Engineer: The target is the triphosphoribosyl-dephospho-CoA protein from Sulfolobaceae, and the chain shown may be only one domain of it. Target sequence: MLKDIYNYCNEVGLRLSLASVLESSIPKPGNASPLQDIETVSYKSLVISALKLLPKYREACIRGYYHKLPIMDLLYQAVDSSFSLLGTSLLLLPLAYSSSLSLDINSLLSRASQLITVMNERDWYWFSKSLSLISPSYLGRAEKMDYRKENLNMWEVLQWSATFDSISREMIKGYPLTMKVFDMISRNVCGSFYKSVQGAFVHLLSIEPDSLISRKWGHRTALEVSKIASEISICPSDNELDAFNKFLLSKKLNPGSTADIIAAGIGVYEIYELFVNGIKPPMQRRCN
The binder is a 63-residue minibinder, and this is the first working design. Starting sequence: MLEDMTKEEFEEGLKKLEEYVDESDDEEARDGYELIKLMPKKGNFRYYAAFFIELFEIFIFER

Predicted structure:
């Protein structure tokens, strides 16, 4: 009656990789897209990274069904020196795992959050090796805790870094901003998927200072960017988006952490579409 | 460049990518092709064409 777990997880892998492709393909102020590269990130590198992650999301989904850990070795298998989806993969790998355990969005988010609380030294081992391979733009997070020298616990590192990193904060708080993005997209708030993604980006940036900007340029700069975003329409016109983009590019400001959360919200929406079309994980016999 | 690609040029290029995928054991290219088939439901030719151009470069020109 139901397809096996491998057929389901193939769909999950495609949909979560598609989330990165869609996020990367839709122009947003200060982000890389088909219309512009930024200093360390090109549209091509985003596409290649999404393709490398696709089979890893598929495998994470399979591991979820069999309750197998760790999952950060899957990130390690995808990275190289030009890898550009670190924050996105941190958000999406737990959701891929959770997707084989969940029949609705609330369970998807809560079970991913439960997984994150039990990520331990095994996940840290592979995450730290991944950081050693990634471009210098990611190295800053590793060096603040000297991740090279210690057998750390992944959950504890995420808790510590959540004080200054929005991706870590999203992971430990149970995806609240991701859910807000999902709500805006699924309700089609700006009349189309394309415009709703752009609207969600500006809105998210208005309520949450971007962590990449804060780390690279200081917290005051990140707050100023959020204030500018708060003065833009909830469904921004192309002129508003273009003006904001030119401002950010002129100052070399990239809201990359905000883009990662947008990709996660698209990912949740893509899994939601599987569920509403009756594409769900096979029943686990033991749970009954 | 994105605005200049015709629907016919896109469809011709998509057939060439399909032929490559059909003749090979390249799992990454097959996954990329499956992603393209999902994108029409999102309704904007611009990001469709941009993604296709990158896949074509990766698997046809640069492989």
């Amino acid at each position: 009656m139901l397809k096996d777990i491998y057929n389901y997880c193939n769909e999950v892998g495609l949909r979560l990789s598609l989330a990165s492709v869609l996020e990367s393909s839709i122009p947003k102020p200060g982000n890389a897209s088909p219309l512009q590269d930024i200093e360390t990130v090109s549209y091509k590198s985003l596409v290649i990274s999404a393709l490398k992650l696709l089979p890893k999301y598929r495998e994470a989904c399979i591991r979820g069904y069999y309750h197998k850990l760790p999952i950060m070795d899957l990130l390690y298998q995808a990275v190289d020196s030009s890898f550009s989806l670190l924050g996105t993969s941190l958000l999406l790998l737990p959701l891929a795992y959770s997707s084989s355990l969940s029949l609705d969005i609330n369970s998807l988010l809560s079970r991913a959050s439960q997984l994150i609380t039990v990520m331990n030294e095994r996940d840290w081992y592979w995450f730290s090796k991944s950081l050693s391979l990634i471009s210098p733009s990611y190295l800053g997070r590793a060096e603040k805790m000297d991740y090279r020298k210690e057998n750390l616990n992944m959950w504890e590192v995420l808790q510590w870094s959540a004080t200054f990193d929005s991706i870590s904060r999203e992971m430990i708080k149970g995806y609240p901003l991701t859910m807000k993005v999902f709500d805006m997209i699924s309700r089609n708030v700006c009349g189309s998927f394309y415009k709703s993604v752009q609207g969600a980006f500006v809105h998210l940036l208005s309520i949450e200072p971007d962590s990449l900007i804060s780390r690279k340029w200081g917290h005051r700069t990140a707050l100023e960017v959020s204030k500018i975003a708060s003065e833009i329409s909830i469904c921004p016109s192309d002129n508003e988006l273009d003006a904001f983009n030119k401002f950010l590019l002129s100052k070399k400001l990239n809201p990359g952490s905000t883009a990662d959360i947008i990709a996660a919200g698209i990912g949740v929406y893509e899994i939601y579409e599987l569920f509403v079309n009756g594409i769900k994980p096979p029943m686990q016999r033991r749970c009954n | 460049m994105l605005e200049d690609m015709t629907k016919e040029e896109f469809e011709e290029g998509l057939k060439k990518l399909e032929e490559y995928v059909d003749e090979s054991d390249d799992e990454e290219a097959r996954d990329g092709y499956e992603l393209i088939k999902l994108m029409p439901k999102k309704g904007n030719f611009r990001y469709y064409a941009a993604f296709f151009i990158e896949l074509f470069e990766i698997f046809i020109f640069e492989r």
What does the site look like?

Analyst: It is mostly helical and greasy. Target L14, L18, V21, L22, V47, L51 and L54 form its nonpolar floor, with P34 and L35 on a nearby loop. Charge surrounds them: R15, K44, K52 and R58 are basic, E270 and E273 acidic. Y43, F193 and Y194 add aromatic rings.

Engineer: And how does the binder meet it?

Analyst: With its second and third helices. On helix 2, L35 and L38 rest on the leucines, D31 pairs with target R58, and K42 pairs with target E270 and E273. On helix 3, F51 sits against target V21 and V47, and E54 lies beside Y43, K44 and V47. All of this, structures and binding outcomes alike, comes from computation; nothing has been measured.

Engineer: Trial 1 is E34K+Y47F+A50D. Binder E34 touches target L14, Y47 touches S25 and Y194, and A50 touches P34. Where does the variant stand relative to the working design in terms of binding the target?

Analyst: Predicted level with it, so the working design stays. K34 and D50 keep their predecessors' contacts, and F47 adds target L22. The likely reason is that little contact changes, even with two charges altered.

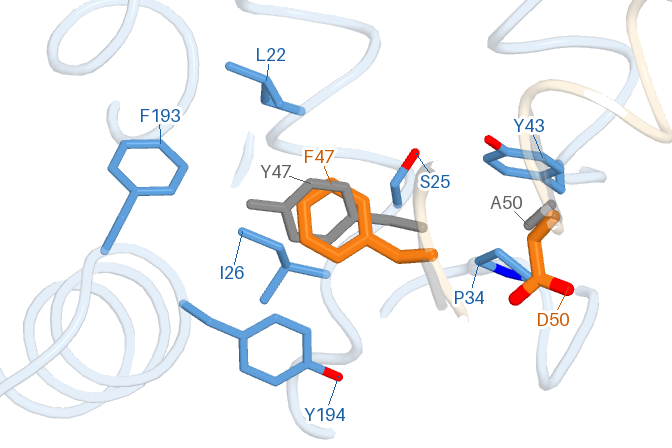
Y47F and A50D in close-up, with the old side chains gray, the new ones orange and target residues, including S25, P34 and Y194, blue. Here and below, any dashes link polar atoms that lie close in one sampled model; the text counts only contacts that most of the models share.

Engineer: Trial 2 is L35V+L38F+E62W. Binder L35 sits among target L14, S17, L18 and L54, L38 lies on R15 and L18, and E62 pairs with K44. What's the likely effect?

Analyst: Likely a loss in binding, and a large one by prediction. The working design is kept. The model finds no dependable placement for this variant, so there are no new contacts to read. Valine is smaller than leucine and phenylalanine larger, so a poorer fit among the target leucines is a reasonable inference.

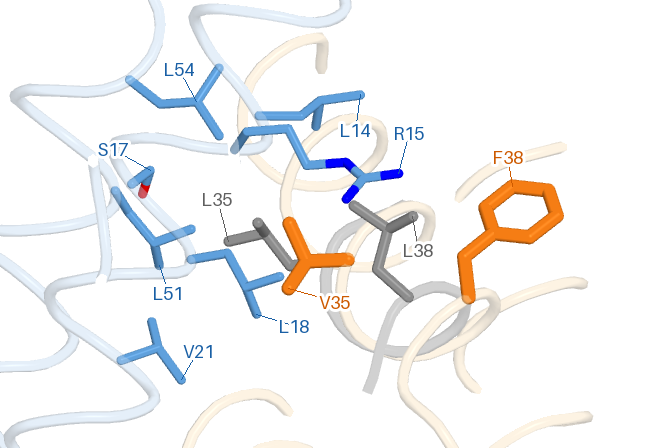
L35V and L38F laid onto the earlier design's pose, near target L14, R15, L18 and L54.

Engineer: Trial 3 is L2R+D31F+L55F. Binder L2 only grazes target P34 and L35, D31 touches L54 and pairs with R58, and L55 makes slight contact with V47 and L51. What's the effect on binding?

Analyst: Negative, by prediction, and the working design stands. F31 reaches target L54 and P55, and F55 settles on L51, but R2 holds nothing steadily. Elsewhere, binder I58 gains K44, while E28 loses L51 and L38 loses R15. The lost charge pairing with target R58 probably matters, though three substitutions came together.

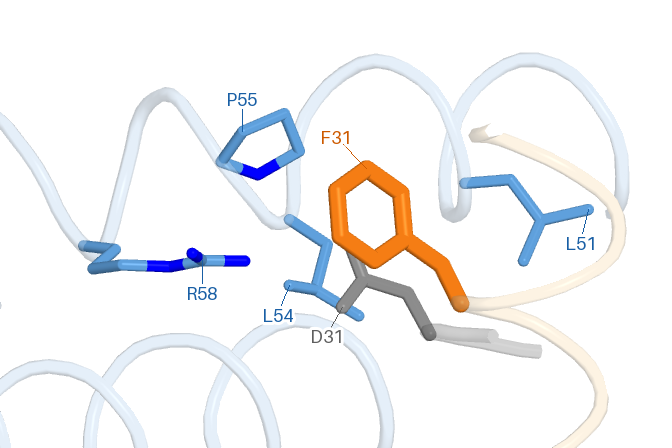
D31F beside target L51, L54, P55 and R58.

Engineer: Trial 4 is L2V+L38M+E54K+L55A. The first and last positions touch the target only lightly. Binder L38 lies on target R15 and L18, and E54 on Y43, K44 and V47. Is it an upgrade?

Analyst: No, a downgrade, and a steep one in the predictions. It is not carried forward. No trustworthy docked arrangement emerges, so the contacts can't explain the drop. One suspect is E54K, which would set a positive charge near the target's own K44.

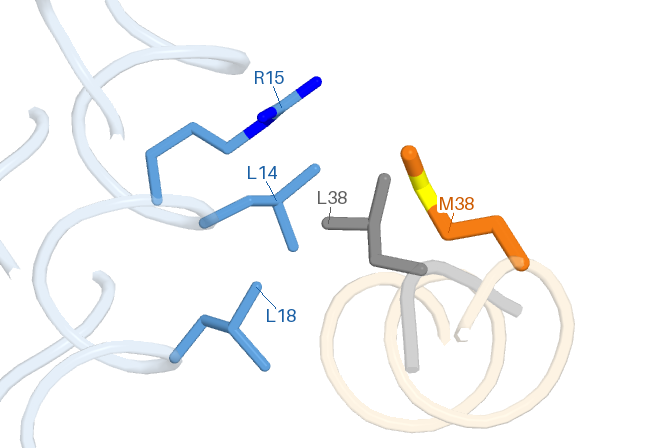
L38M laid onto the earlier design's pose, near target L14, R15 and L18.

Engineer: Trial 5 is D31N+L38R+K42S+F51W. Binder D31 touches target L54 and pairs with R58, L38 lies on R15 and L18, K42 touches L22 and pairs with E270 and E273, and F51 rests on V21 and V47. Where does this one stand?

Analyst: Behind the working design, by prediction, so that design remains. N31 keeps target L54 but not the R58 pairing. R38 pairs with target E11 instead of covering L18, S42 has no lasting contact, and W51 keeps only V21. Binder E28, N44 and E54 also give up contacts. Losing the charge pairs at both 31 and 42 is a likely contributor.

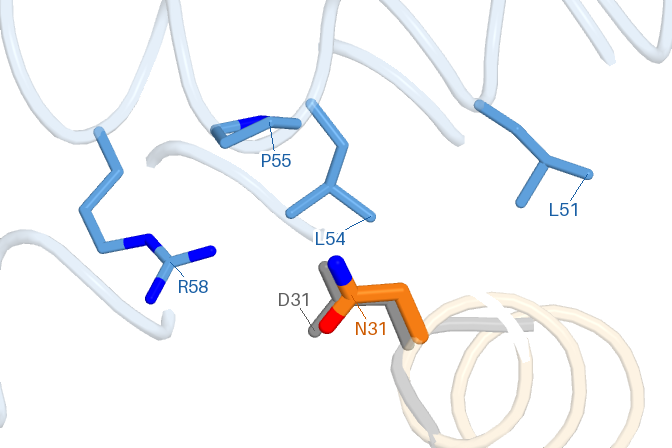
D31N beside target L51, L54, P55 and R58.

Engineer: Trial 6 is D31M+E54F+E62Y. Binder D31 has its L54 contact and R58 pairing, E54 lies on target Y43, K44 and V47, and E62 pairs with K44. What's the likely effect?

Analyst: Likely a loss in binding, as modelled. The working design is unchanged. M31 spreads over target L51, L54 and P55, and F54 keeps all three of the glutamate's neighbors, but Y62 finds no stable partner and binder E28 leaves L51. Greasy contact at 31 apparently doesn't make up for the missing acid, though the other substitutions may share the blame.

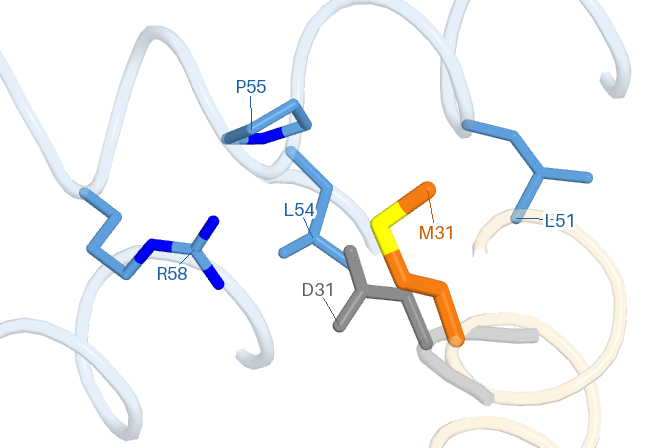
D31M beside target L51, L54, P55 and R58.

Engineer: Trial 7 is E28Y+D31Y+N44H. Binder E28 touches target L51, D31 touches L54 and pairs with R58, and N44 touches Y194. What's the effect on binding?

Analyst: Neutral, by prediction, so the working design is retained. Y28 stays on target L51. Y31 touches L54 and P55 and hydrogen-bonds to R58, while H44 loses Y194 and binder I58 picks up K44. Tyrosine is polar as well as aromatic, so it may keep enough of the link to R58 to replace the acid.

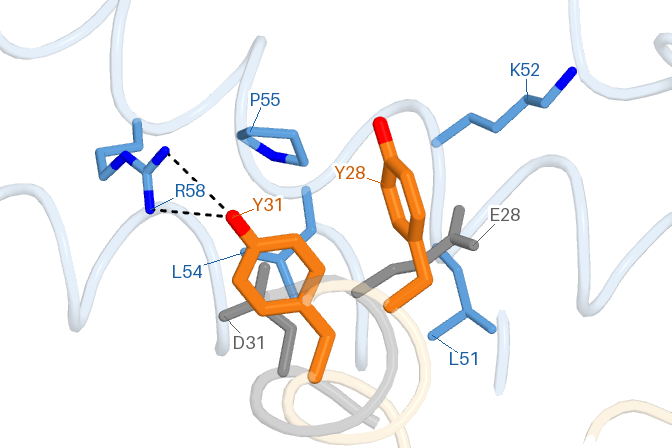
E28Y and D31Y near target L51, K52, L54 and R58.

Engineer: Trial 8 is M5L+Y20F+D26N+M39F. Only binder M39 has steady contacts, with target L18, V21 and L22. Is it an upgrade?

Analyst: No, more of a sidegrade, according to the predictions, and nothing is carried forward. F39 gives up target L18 and gains S25 while holding V21 and L22. The other three positions still don't touch the target. One large nonpolar side chain has replaced another, which probably explains the small effect.

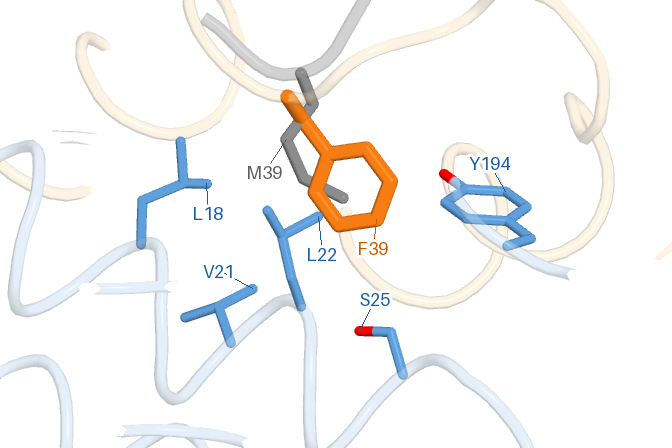
M39F near target L18, V21, L22 and S25.

Engineer: Trial 9 is D31K+L38M+A50V. Binder D31 touches target L54 and pairs with R58, L38 lies on R15 and L18, and A50 meets P34. Where does the variant stand?

Analyst: Far behind the working design in the predictions, and it is dropped. The modelled complex is too uncertain to supply contacts. Lysine at 31 would place like charge near target R58, a plausible problem, but the trial can't separate it from the other two substitutions.

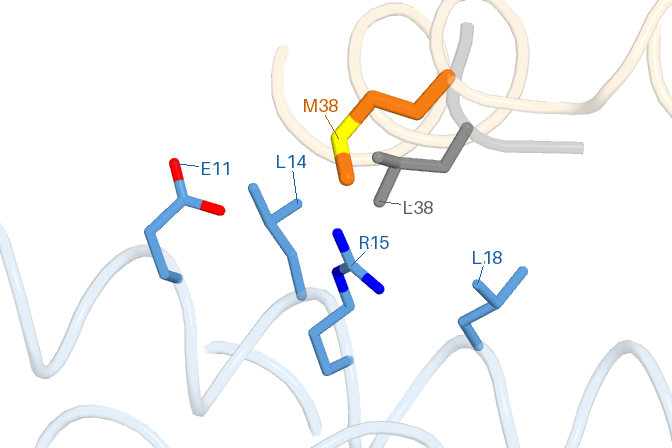
L38M laid onto the earlier design's pose, near target E11, L14, R15 and L18.

Engineer: Trial 10 is M39A+E54Q+F56Y+E62G. Binder M39 covers target L18, V21 and L22, E54 lies on Y43, K44 and V47, and E62 pairs with K44. F56 has no steady contact. What's the likely effect?

Analyst: Likely a severe loss in binding, by prediction, and the working design holds. Again the model gives no reliable pose. Two acids near target K44 disappear at once, which may hurt, but the shrunken side chain at 39 is also in play and no contacts settle the matter.

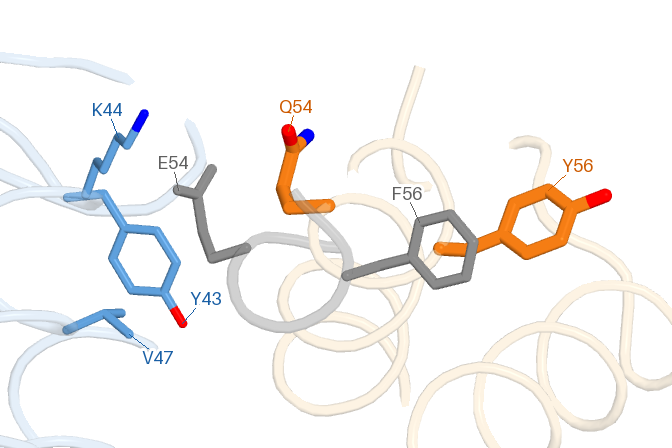
E54Q and F56Y laid onto the earlier design's pose, near target Y43, K44 and V47.

Engineer: Trial 11 is E3F+Y47E+R63L. Binder Y47 touches target S25 and Y194, while E3 and R63 have no steady contact. What's the effect on binding?

Analyst: Positive, by prediction. This variant becomes the working design, with all three substitutions carried forward. F3 now meets target P34. E47 keeps Y194, and neighboring binder Y48 takes up L22 and S25. L63 still touches nothing. Binder N44 loses Y194 and E62 its pairing with K44. The new nonpolar contact at P34 is a likely help, but no single substitution can be credited.

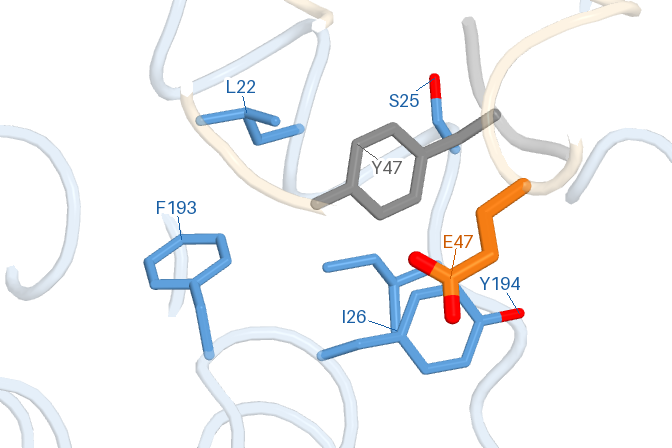
Y47E near target L22, S25, F193 and Y194.

Engineer: Trial 12 is L2M+E28T+E47D+F51M. In the new working design, binder L2 touches target L35, E28 touches L51 and pairs with K52, E47 touches Y194, and F51 rests on V21 and V47. Is it an upgrade?

Analyst: No, a downgrade, the predictions say, so the trial 11 design continues. M2 loses its hold, T28 keeps only target L51, and D47 keeps Y194. M51 moves to S25 and P34. Binder Y48, L55 and I58 gain contacts, but Y48, A50 and E54 each lose one. Giving up the aromatic ring at 51 is one plausible cause among four changes.

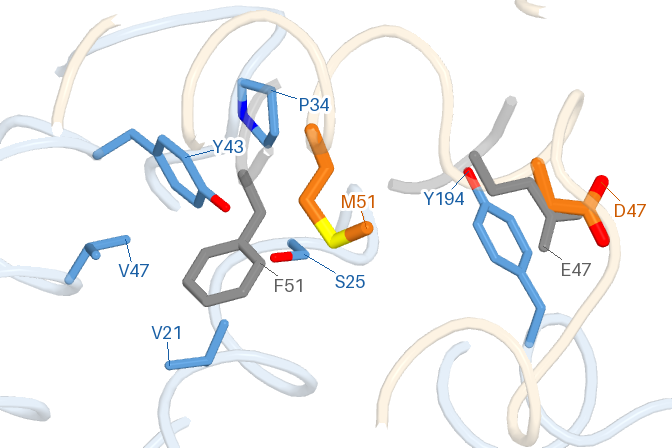
E47D and F51M near target V21, P34, V47 and Y194.

Engineer: Trial 13 is E47Q+Y48A+I60V. Binder E47 touches target Y194, Y48 touches L22 and S25, and I60 touches nothing steadily. Where does it stand relative to the working design?

Analyst: Behind it, by prediction, and the working design is kept. Q47 reaches target S25 as well as Y194, but A48 touches nothing lasting, V60 remains out of contact, and binder L38 loses R15. Alanine is probably too small to do the work of the tyrosine ring at 48.

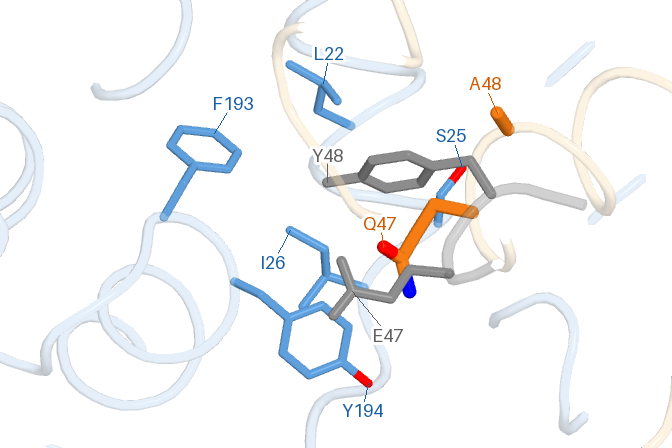
E47Q and Y48A near target L22, S25, F193 and Y194.

Engineer: Trial 14 is F3I+A50L+F51Y+F59Y. Binder F3 and A50 both touch target P34, F51 rests on V21 and V47, and F59 on L51. What's the likely effect?

Analyst: Likely a large loss in binding, as computed, and the working design survives. I3 loses target P34, and binder L38 loses R15. Yet L50 and Y59 keep their contacts, and Y51 even adds Y43. The contacts don't account for so big a fall.

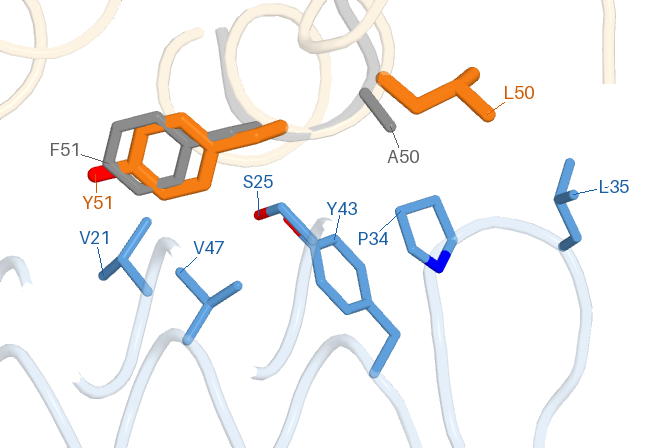
A50L and F51Y near target V21, P34, Y43 and V47.

Engineer: Trial 15 is F3L+E28F+L35M+E47L. Binder F3 touches target P34, E28 touches L51 and pairs with K52, L35 sits among L14, S17, L18 and L54, and E47 touches Y194. The effect on binding?

Analyst: Strongly negative, by prediction, so nothing changes in the working design. The docking is not resolved with any confidence, leaving no contacts to compare. Two acids have become nonpolar, and E28 at least had a charge partner to lose, but the cause remains open.

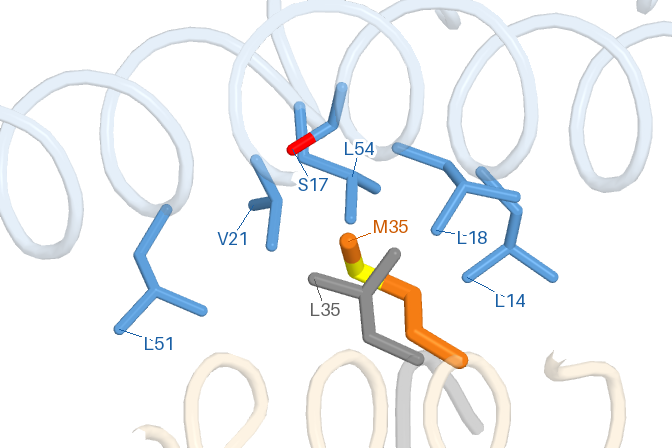
L35M laid onto the earlier design's pose, near target L14, S17, L18 and L54.

Engineer: Trial 16 is M39A+P40M+I53T+E54M. Binder M39 covers target L18, V21 and L22, and E54 lies on K44 and V47. P40 and I53 make no steady contact. Is it an upgrade?

Analyst: Yes, an upgrade, by prediction, and all four substitutions enter the working design. A39 only skims target L18, and M40 and T53 still touch nothing steadily. M54 covers Y43 along with K44 and V47. Methionine's nonpolar side chain plausibly suits Y43 and V47, though the trial doesn't isolate it.

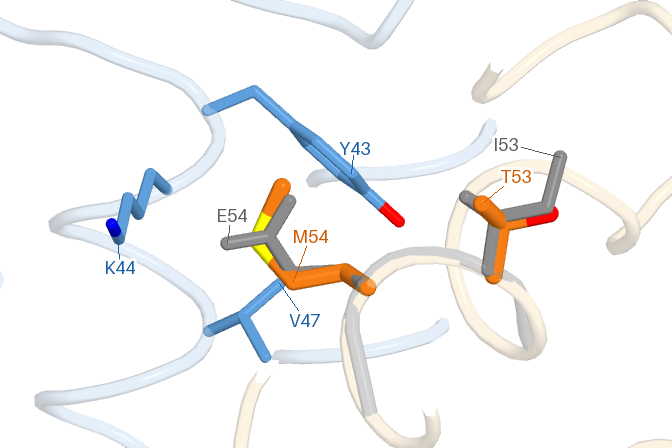
I53T and E54M near target Y43, K44 and V47.

Engineer: Trial 17 is D31V+E47R+A50I. Binder D31 touches target L54 and pairs with R58, E47 touches Y194, and A50 touches P34. Where does this variant stand?

Analyst: Behind the working design, by prediction, and it is not adopted. V31 touches target L51 and L54, R47 shifts to L22 and F193, and I50 stays on P34. Some contacts appear elsewhere, but binder E34 loses L14, K42 loses L22 and Y48 loses S25. The missing acid opposite target R58 is again a likely factor.

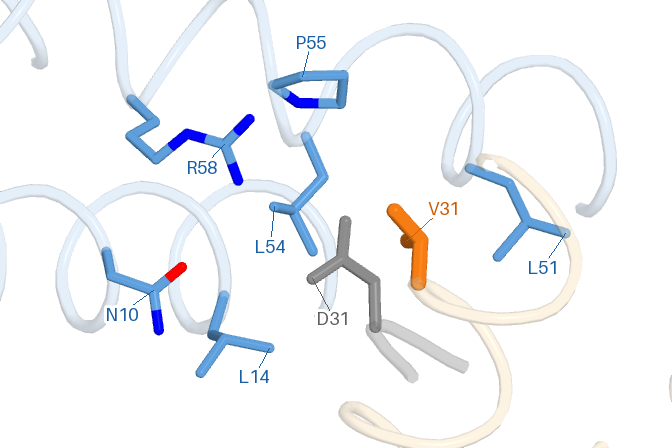
D31V near target L51, L54, P55 and R58.

Engineer: Which design is the overall best?

Analyst: The one from trial 16, predicted to bind better than the start. It carries E3F, M39A, P40M, Y47E, I53T, E54M and R63L. Final sequence: MLFDMTKEEFEEGLKKLEEYVDESDDEEARDGYELIKLAMKKGNFREYAAFFTMLFEIFIFEL

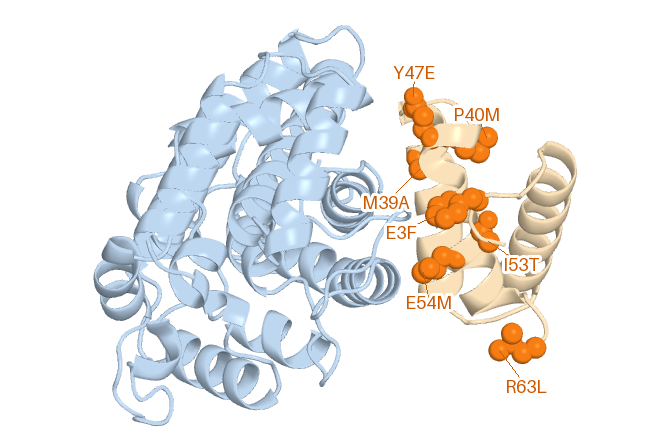
The whole final complex, with the target pale blue, the binder pale orange and the side chains that differ from the start shown as orange spheres.

Engineer: What does this target want from a binder?

Analyst: The predictions favor a nonpolar core on helix 2. Leucine at 35 and 38 serves the target's L14 and L18 region, and every variant replacing either one falls behind, always alongside other changes. Position 39 is less clear: alanine appears in both a large loss and a gain, so its neighbors seem to matter.

Engineer: And the charged positions?

Analyst: Keep an acid at 31, facing target R58. Asparagine, lysine, phenylalanine, methionine and valine all appear in weaker variants, and only tyrosine, which still bonds to R58, comes out level. Lysine at 42 suits target E270 and E273, though its one replacement was tested in company. The E62 pairing with target K44 looks dispensable, since it disappears in a variant that gains.

Engineer: What about helix 3 and the loop before helix 1?

Analyst: Phenylalanine at 51 is favored against target V21 and V47; tryptophan, methionine and tyrosine all come with losses. Position 54 does best with methionine, while lysine and glutamine there accompany large losses. At 50, near target P34, small alanine is the safe choice: aspartate is tolerated, but valine, leucine and isoleucine sit in weaker variants. Glutamate at 47, tyrosine at 48 and phenylalanine at 3 belong to the best design. Avoid swapping the acid at 31 for grease or positive charge, and avoid reshaping the leucine core. Because substitutions were always tested in groups, these are leanings, not proven rules.